# Nanobody recognition of a putative pterin-4-alpha-carbinolamine dehydratase

A protein surface that mixes nonpolar and charged side chains poses a double problem: a binder has to shield the greasy groups from water without burying a charge that lacks a partner. The putative pterin-4-alpha-carbinolamine dehydratase from Actinomycetota presented this problem to a nanobody (VHH) of 123 residues.

Target sequence: MHHFNSGWFNVNVTSVGEEENGGGTTLAGWAEDAAGLHRDFQFSDFTTAWRFMGLVATAAERTDHHPDWSNSYNQVSITLISHDVGKVTGRDRRLAALIDEIHHTVSVEDR

Starting nanobody: QVQLQESGGGLVQAGSSLRLACAATGSIEDLDLVGWYRQAPGKQRGMVAIIEDKGWDPYADSVKGRFTISRDNAKNTVYLQMNSLKPEDTATYYCHALGLADHLKELSLSRYWGQGTQVTVSS

Here is the predicted structure of the unmutated complex.
Amino acid sequence: MHHFNSGWFNVNVTSVGEEENGGGTTLAGWAEDAAGLHRDFQFSDFTTAWRFMGLVATAAERTDHHPDWSNSYNQVSITLISHDVGKVTGRDRRLAALIDEIHHTVSVEDR
Amino acid sequence: QVQLQESGGGLVQAGSSLRLACAATGSIEDLDLVGWYRQAPGKQRGMVAIIEDKGWDPYADSVKGRFTISRDNAKNTVYLQMNSLKPEDTATYYCHALGLADHLKELSLSRYWGQGTQVTVSS
């Protein structure tokens, strides 16, 4: 964990488990099955959900790895899977961890 | 390293206006979201106004119609124009930024806070 004097820090995502590009991780809140990693998010209002989605969209563009997702007012449903190989990979787990960080940041700072 | 520097706070009477500025220094080209938060003594820090890179500028309900956030990209500066100030606007105002940065093949969320500028509105 790194600190800067403005109170921010990098959070390193640690994979728990093994293999390939990531194996099992402790991604609390995500459910994994054959169709991918799944998580639903709920926010206080649409403005907060949209802010969350905007940051996720930016991350997806920069990593060239995009979620399957939907939004209904203050709810966002996300599924991550590597369509090129038809299964969950390290790319999905890294994006899931970043999505969790974005969710935490947006939820804490919009209160 | 990115640093945020607030300015423009002060002591004013109710009904007055102030303009806060947040100047960003350092490697700031990739900030995705910049905004203002405030914290009164004994209260939690709360969002005031945010500029998102792609166009939606959310405001706290308590400041809608009175405060306006804006950005000057050439100066890497975000402004908060505060009109019709009320005693309940008294707080330390913090500039805050989020950026997605690539570091050693890992994309991570970087969070930046200024040191704050005091706004005090007397009745």

All structures and binding effects were computed with a model, and none was measured. A script chose the swaps, and each variant was built on and compared with the baseline, the best design up to that point. Residues were numbered sequentially along each chain, without an antibody numbering scheme.

## The end of CDR3

The first variant carried p.Tyr112Val, which exchanged an aromatic CDR3 side chain for a small branched one. The starting nanobody had no reliable pose, so no partners could be assigned to its Tyr112. The model expected binding to fall. The variant could not be placed reliably either, leaving no contacts to explain the loss.

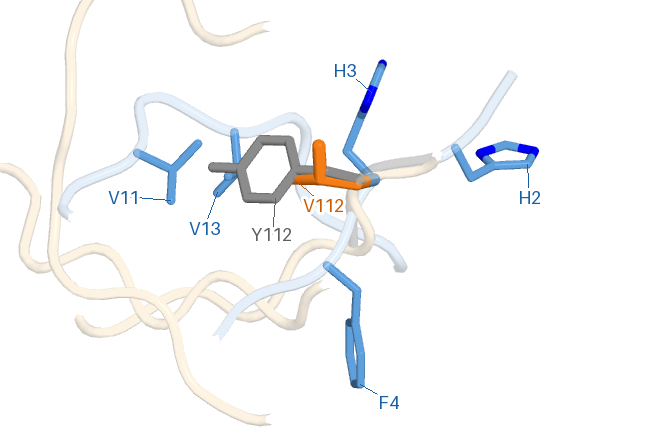
Overlay of p.Tyr112Val near target His2, His3, Phe4, Val11 and Val13, with the old side chain gray, the new one orange and target residues blue. Here and below, any dashes link polar atoms that lie close in one sampled model; some don't hold up in repeat predictions, and the text doesn't count them.

The swap p.Ser110Val made a nearby CDR3 position nonpolar, and the serine's partners were likewise unknown. It was expected to improve binding and became part of the baseline. A credible pose now emerged, although Val110 had no stable contact with the target. Valine favors extended backbone and may have steadied the loop, but the contacts did not show this.

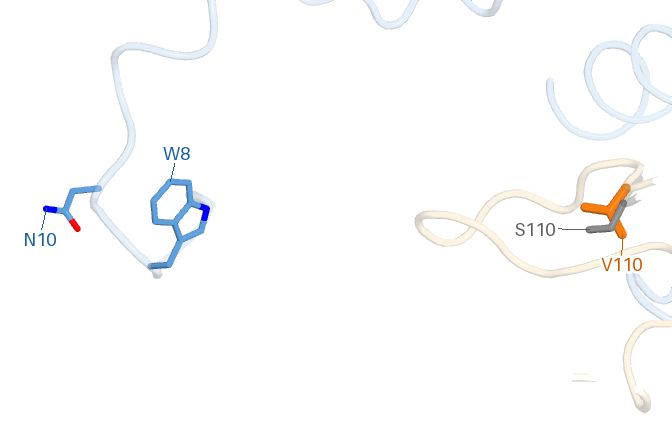
The p.Ser110Val site with target Trp8 and Asn10.

## Contacts from CDR2 and CDR3

In CDR2, p.Trp56Gln removed an indole ring that had rested against target Phe46 and Trp50. This swap greatly weakened the predicted interaction, and the model could no longer settle on a pose. Glutamine is flexible and polar, so it was probably a poor substitute for a broad, flat ring against aromatic neighbors.

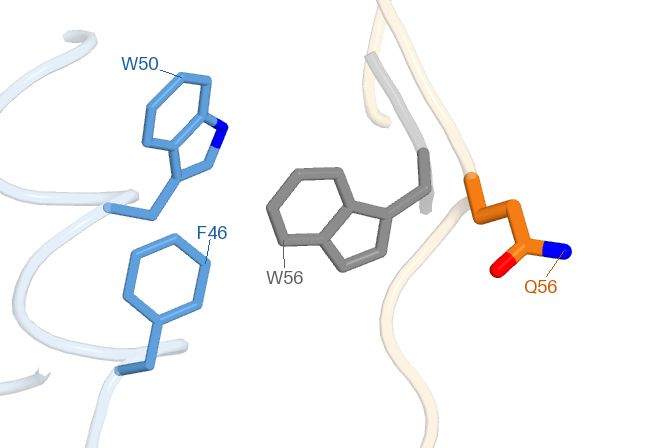
Overlay of p.Trp56Gln with target Phe46 and Trp50.

The swap p.Leu98Thr shortened a CDR3 leucine that had leaned on target Thr105. Predicted affinity declined, and the variant had no dependable pose. Threonine has less reach and carries a hydroxyl group, so it may have left a gap where leucine had supplied nonpolar surface.

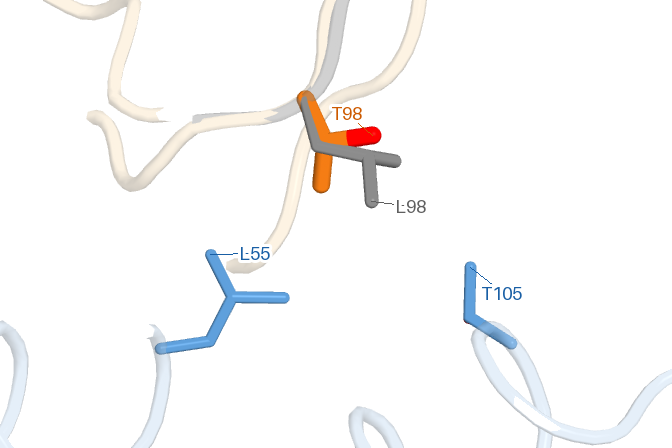
Overlay of p.Leu98Thr with target Leu55 and Thr105.

With p.Asp102Phe, CDR3 gave up an aspartate that had formed a salt bridge to target Arg62. Carrying this swap, the nanobody was predicted to bind far better than the baseline, which it replaced. Phe102 lay against target Val16 and Arg62, and nanobody Leu100 gained a contact with target Leu55. Arginine offers a hydrocarbon stem and a flat guanidinium group, both of which can accommodate a ring. Covering them was plausibly worth more than an ion pair competing with water.

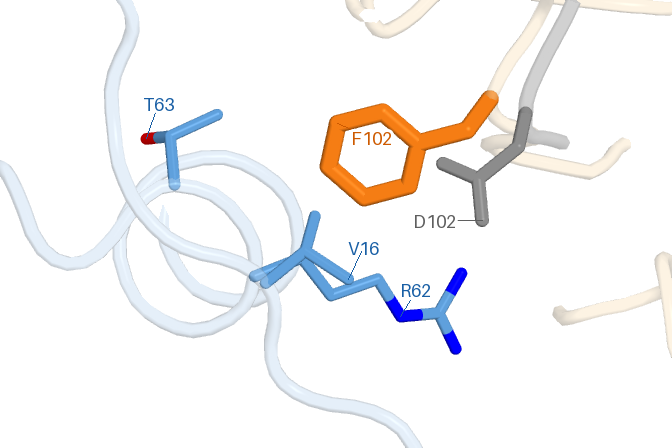
Overlay of p.Asp102Phe with target Val16, Arg62 and Thr63.

The swap p.Arg111His altered another CDR3 ion pair, between nanobody Arg111 and target Glu109. It severely compromised predicted affinity. His111 rested on target Thr105 in a shifted pose, and nanobody Glu52 came against target Arg51. Meanwhile, nanobody Tyr37 left target Asp110, and nanobody His96 lost its hydrogen bond to target Glu109. Histidine, shorter and mostly neutral, probably could not hold this acidic stretch as arginine had.

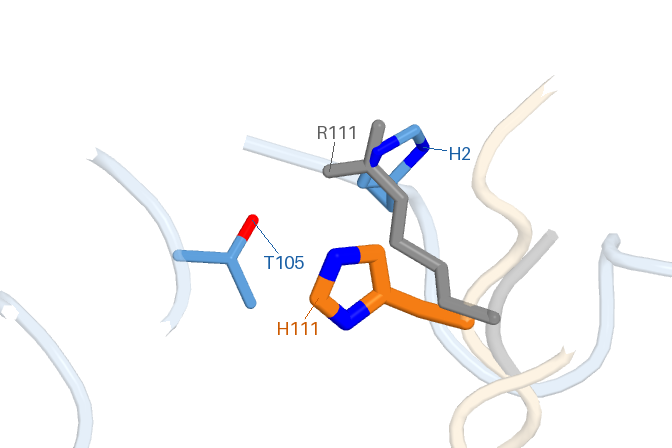
Overlay of p.Arg111His with target His2 and Thr105.

The swap p.Phe102Val replaced the CDR3 ring that touched target Val16 and Arg62. The model expected binding to drop. Val102 kept the contact with Val16 but not with Arg62, the pose moved, and nanobody Arg111 gained a hydrogen bond to target Thr105. Nonpolar character alone seemed insufficient, perhaps because valine could not span both partners.

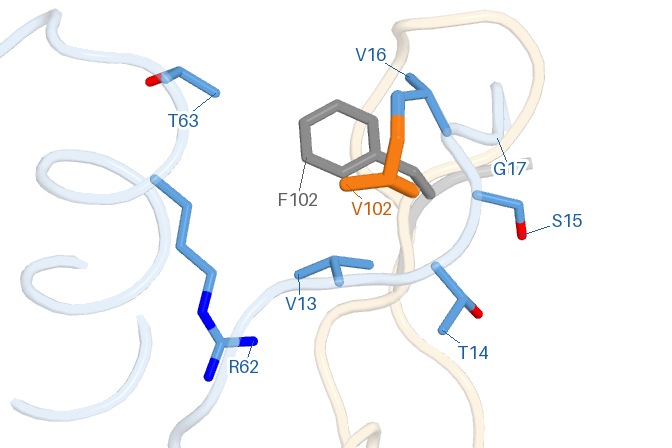
The p.Phe102Val site with nearby target residues, including Val16, Arg62 and Thr63.

The swap p.Leu107Tyr enlarged a CDR3 residue that nestled among target Ala59, Arg62, Thr63 and Leu98. It was expected to weaken binding sharply, and no trustworthy pose remained. The leucine's niche was probably too tight for a longer, rigid ring with a polar tip.

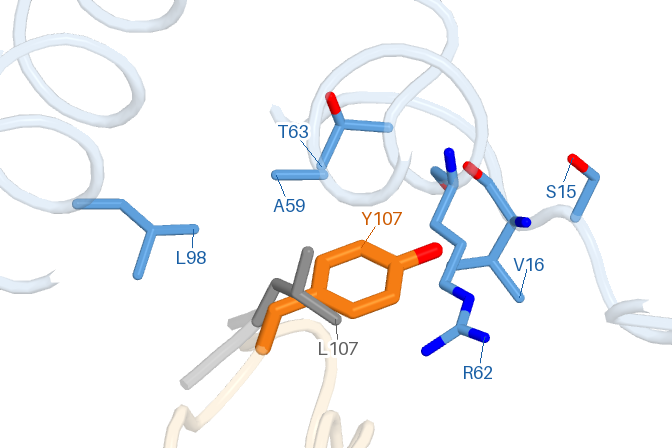
Overlay of p.Leu107Tyr with nearby target residues, including Ala59, Arg62, Thr63 and Leu98.

In p.Leu109Met, an unbranched side chain replaced the CDR3 leucine lying against target Glu101, Ile102 and Thr105. The swap weakened the modelled interaction. Met109 kept those partners and added a backbone hydrogen bond to Glu101, while the pose shifted and nanobody Tyr37 moved from target Asp110 to Glu109. The contacts offered no clear cause, although methionine's greater flexibility may have made it costlier to fix in place.

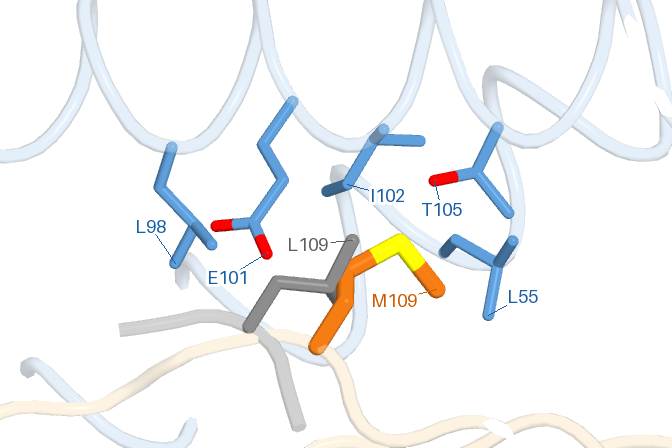
The p.Leu109Met site with target Leu55, Leu98, Glu101, Ile102 and Thr105.

The swap p.Phe102Ile put another aliphatic residue in place of the ring beside target Val16 and Arg62. Predicted affinity was reduced. Ile102 made no lasting target contact, and in the altered pose nanobody Tyr37 exchanged target Asp110 for Glu109. Nanobody Glu52 also packed against target Arg51 and formed a salt bridge with it, without making up the loss. Together with the valine variant, this suggested that the ring's reach and flat shape mattered at position 102.

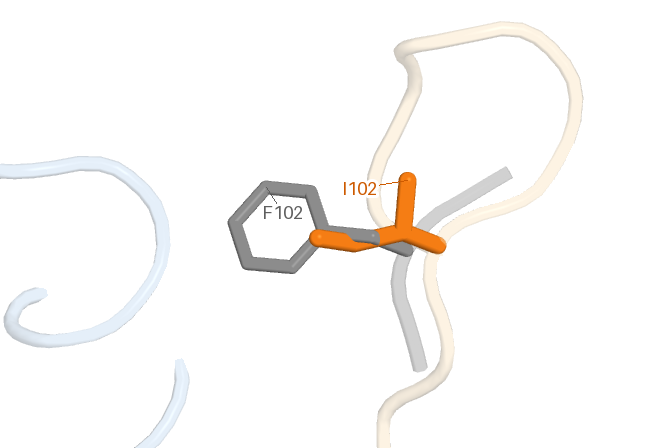
Overlay of p.Phe102Ile, with no target residue close enough to be drawn.

## Across the three binding loops

The swap p.Asp53Gly removed a CDR2 side chain that had no regular partner on the target. The resulting nanobody was predicted to bind about as well as the baseline, which was retained. The pose shifted, and Gly53 only grazed target Phe4. The aspartate had apparently contributed little.

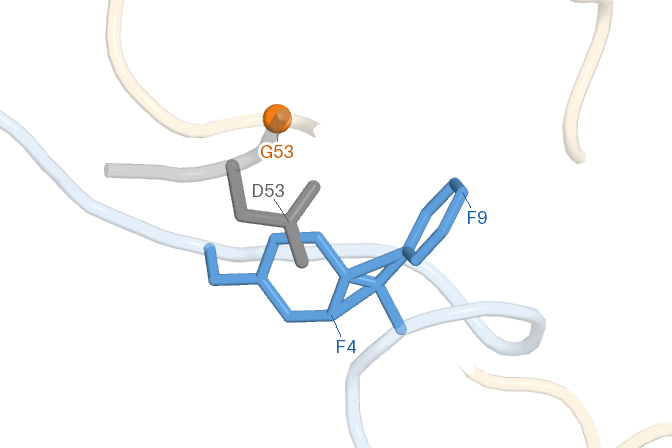
The p.Asp53Gly site with target Phe4 and Phe9.

In CDR1, p.Glu29Thr replaced a glutamate that also lacked a consistent target contact. The swap left predicted affinity essentially unchanged and was not kept. Thr29 found no steady partner either, although nanobody Tyr37 again moved from target Asp110 to Glu109. Because that movement accompanied both neutral and unfavorable outcomes, it was a poor guide to either.

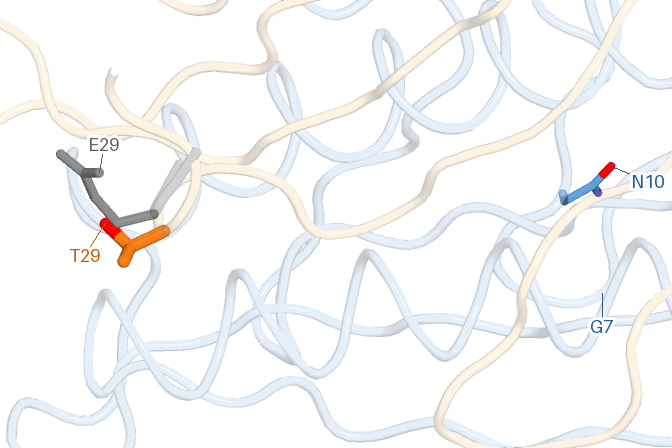
The p.Glu29Thr site with target Gly7 and Asn10.

The swap p.His103Ile changed the CDR3 neighbor of Phe102, a histidine with no persistent target contact. The model expected binding to rise, and the variant became the baseline. Ile103 formed no stable contact of its own, the pose shifted, and nanobody His96 lost its hydrogen bond to target Glu109. These changes did not account for the gain, which may have arisen indirectly through loop shape.

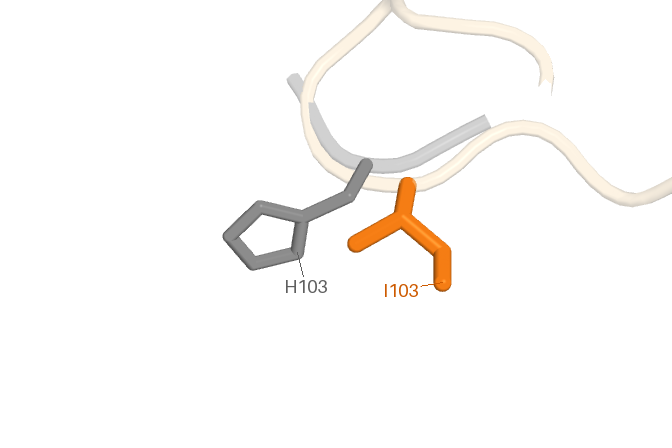
The p.His103Ile site, with no target residue close enough to be drawn.

The swap p.Leu100Gln introduced an amide into CDR3 where leucine had packed against target Leu55, Thr58, Ala59 and Leu98, with a backbone hydrogen bond to target Arg62. It was expected to weaken binding greatly, and the pose became uncertain. Glutamine is close to leucine in size, so the likely penalty was burying a polar group on a largely nonpolar patch.

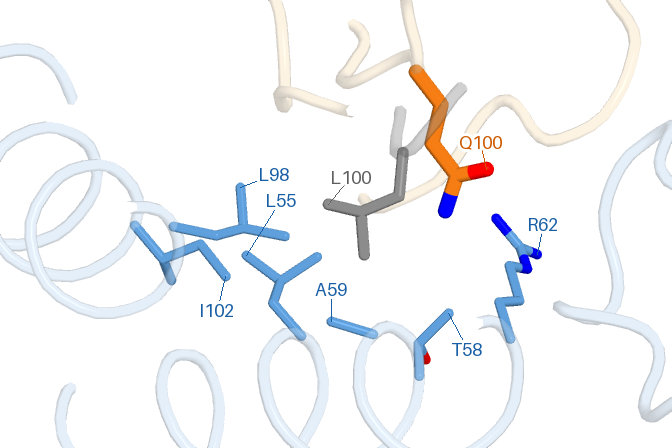
Overlay of p.Leu100Gln with target Leu55, Thr58, Ala59, Arg62, Leu98 and Ile102.

With p.Asp53Ser, a small neutral residue replaced the CDR2 aspartate, which still had no steady partner. The predicted interaction stayed about the same, and the baseline was kept. Ser53 made no regular contact either. As with glycine, the result suggested that this position did not need its charge.

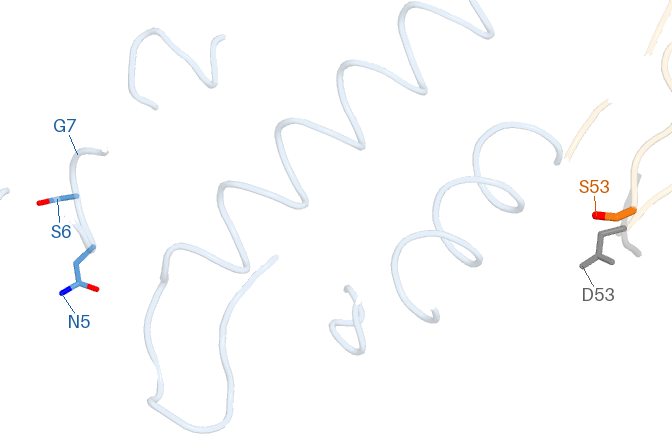
The p.Asp53Ser site with target Asn5, Ser6 and Gly7.

The swap p.Leu107Tyr was then made on the baseline containing Ile103, in which nanobody Leu107 touched target Ala59, Thr63 and Leu98. Predicted affinity again fell steeply, and the model found no reliable pose. The same result in a different background supported the inference that tyrosine did not fit this niche.

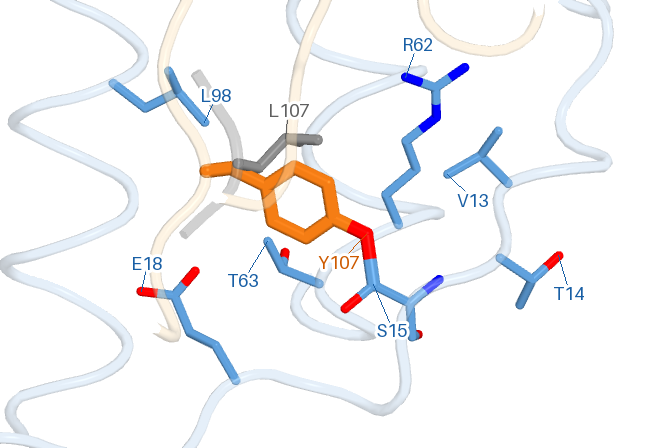
The p.Leu107Tyr site with nearby target residues, including Arg62, Thr63 and Leu98.

## The assembled interface

The best design carried p.Asp102Phe+p.His103Ile+p.Ser110Val, all in CDR3. It was predicted to bind far better than the starting nanobody, although its interface was modelled with only moderate confidence.

Final nanobody: QVQLQESGGGLVQAGSSLRLACAATGSIEDLDLVGWYRQAPGKQRGMVAIIEDKGWDPYADSVKGRFTISRDNAKNTVYLQMNSLKPEDTATYYCHALGLAFILKELSLVRYWGQGTQVTVSS

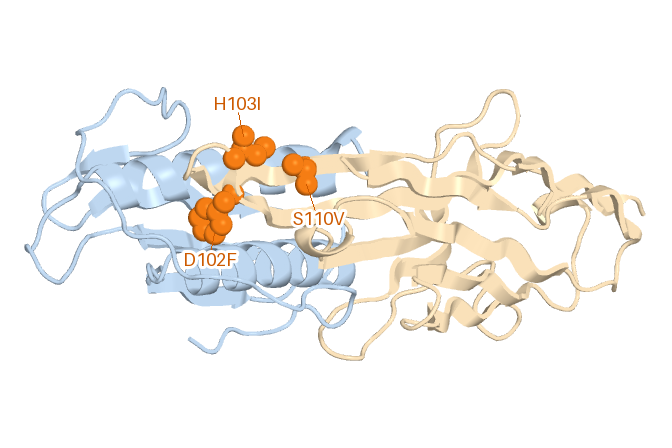
The whole final complex, with the target pale blue, the nanobody pale orange and the side chains that differ from the start as orange spheres.

The predictions favored a core of nanobody leucines against the target's helices. Leu100 covered target Leu55, Thr58, Ala59 and Leu98, and Leu107 met target Ala59, Thr63 and Leu98. Leu109 lay on target Glu101, Ile102 and Thr105, the last of which also supported the nanobody's own Leu98. Aromatic residues flanked this core, with nanobody Trp56 finally resting on target Thr47 and Trp50, and Phe102 on target Arg62.

The acidic end of the target was matched by positive charge, as nanobody Arg111 paired with target Glu109. Other contacts were never tested by a swap: nanobody Arg45, Tyr37 and His96 engaged target Asp110, and nanobody Asp32 formed a salt bridge with target Arg62.

For a binder to this site, the predictions therefore favored leucine at nanobody positions 98, 100, 107 and 109, large aromatic rings at 56 and 102, and arginine at 111. Valine at 110 and isoleucine at 103 helped without steady target contact, while 29 and 53 tolerated the swaps tried. The changes to avoid were polar side chains at 56, 98 or 100, tyrosine at 107, methionine at 109, histidine at 111, and aspartate or a branched aliphatic residue in place of the ring at 102.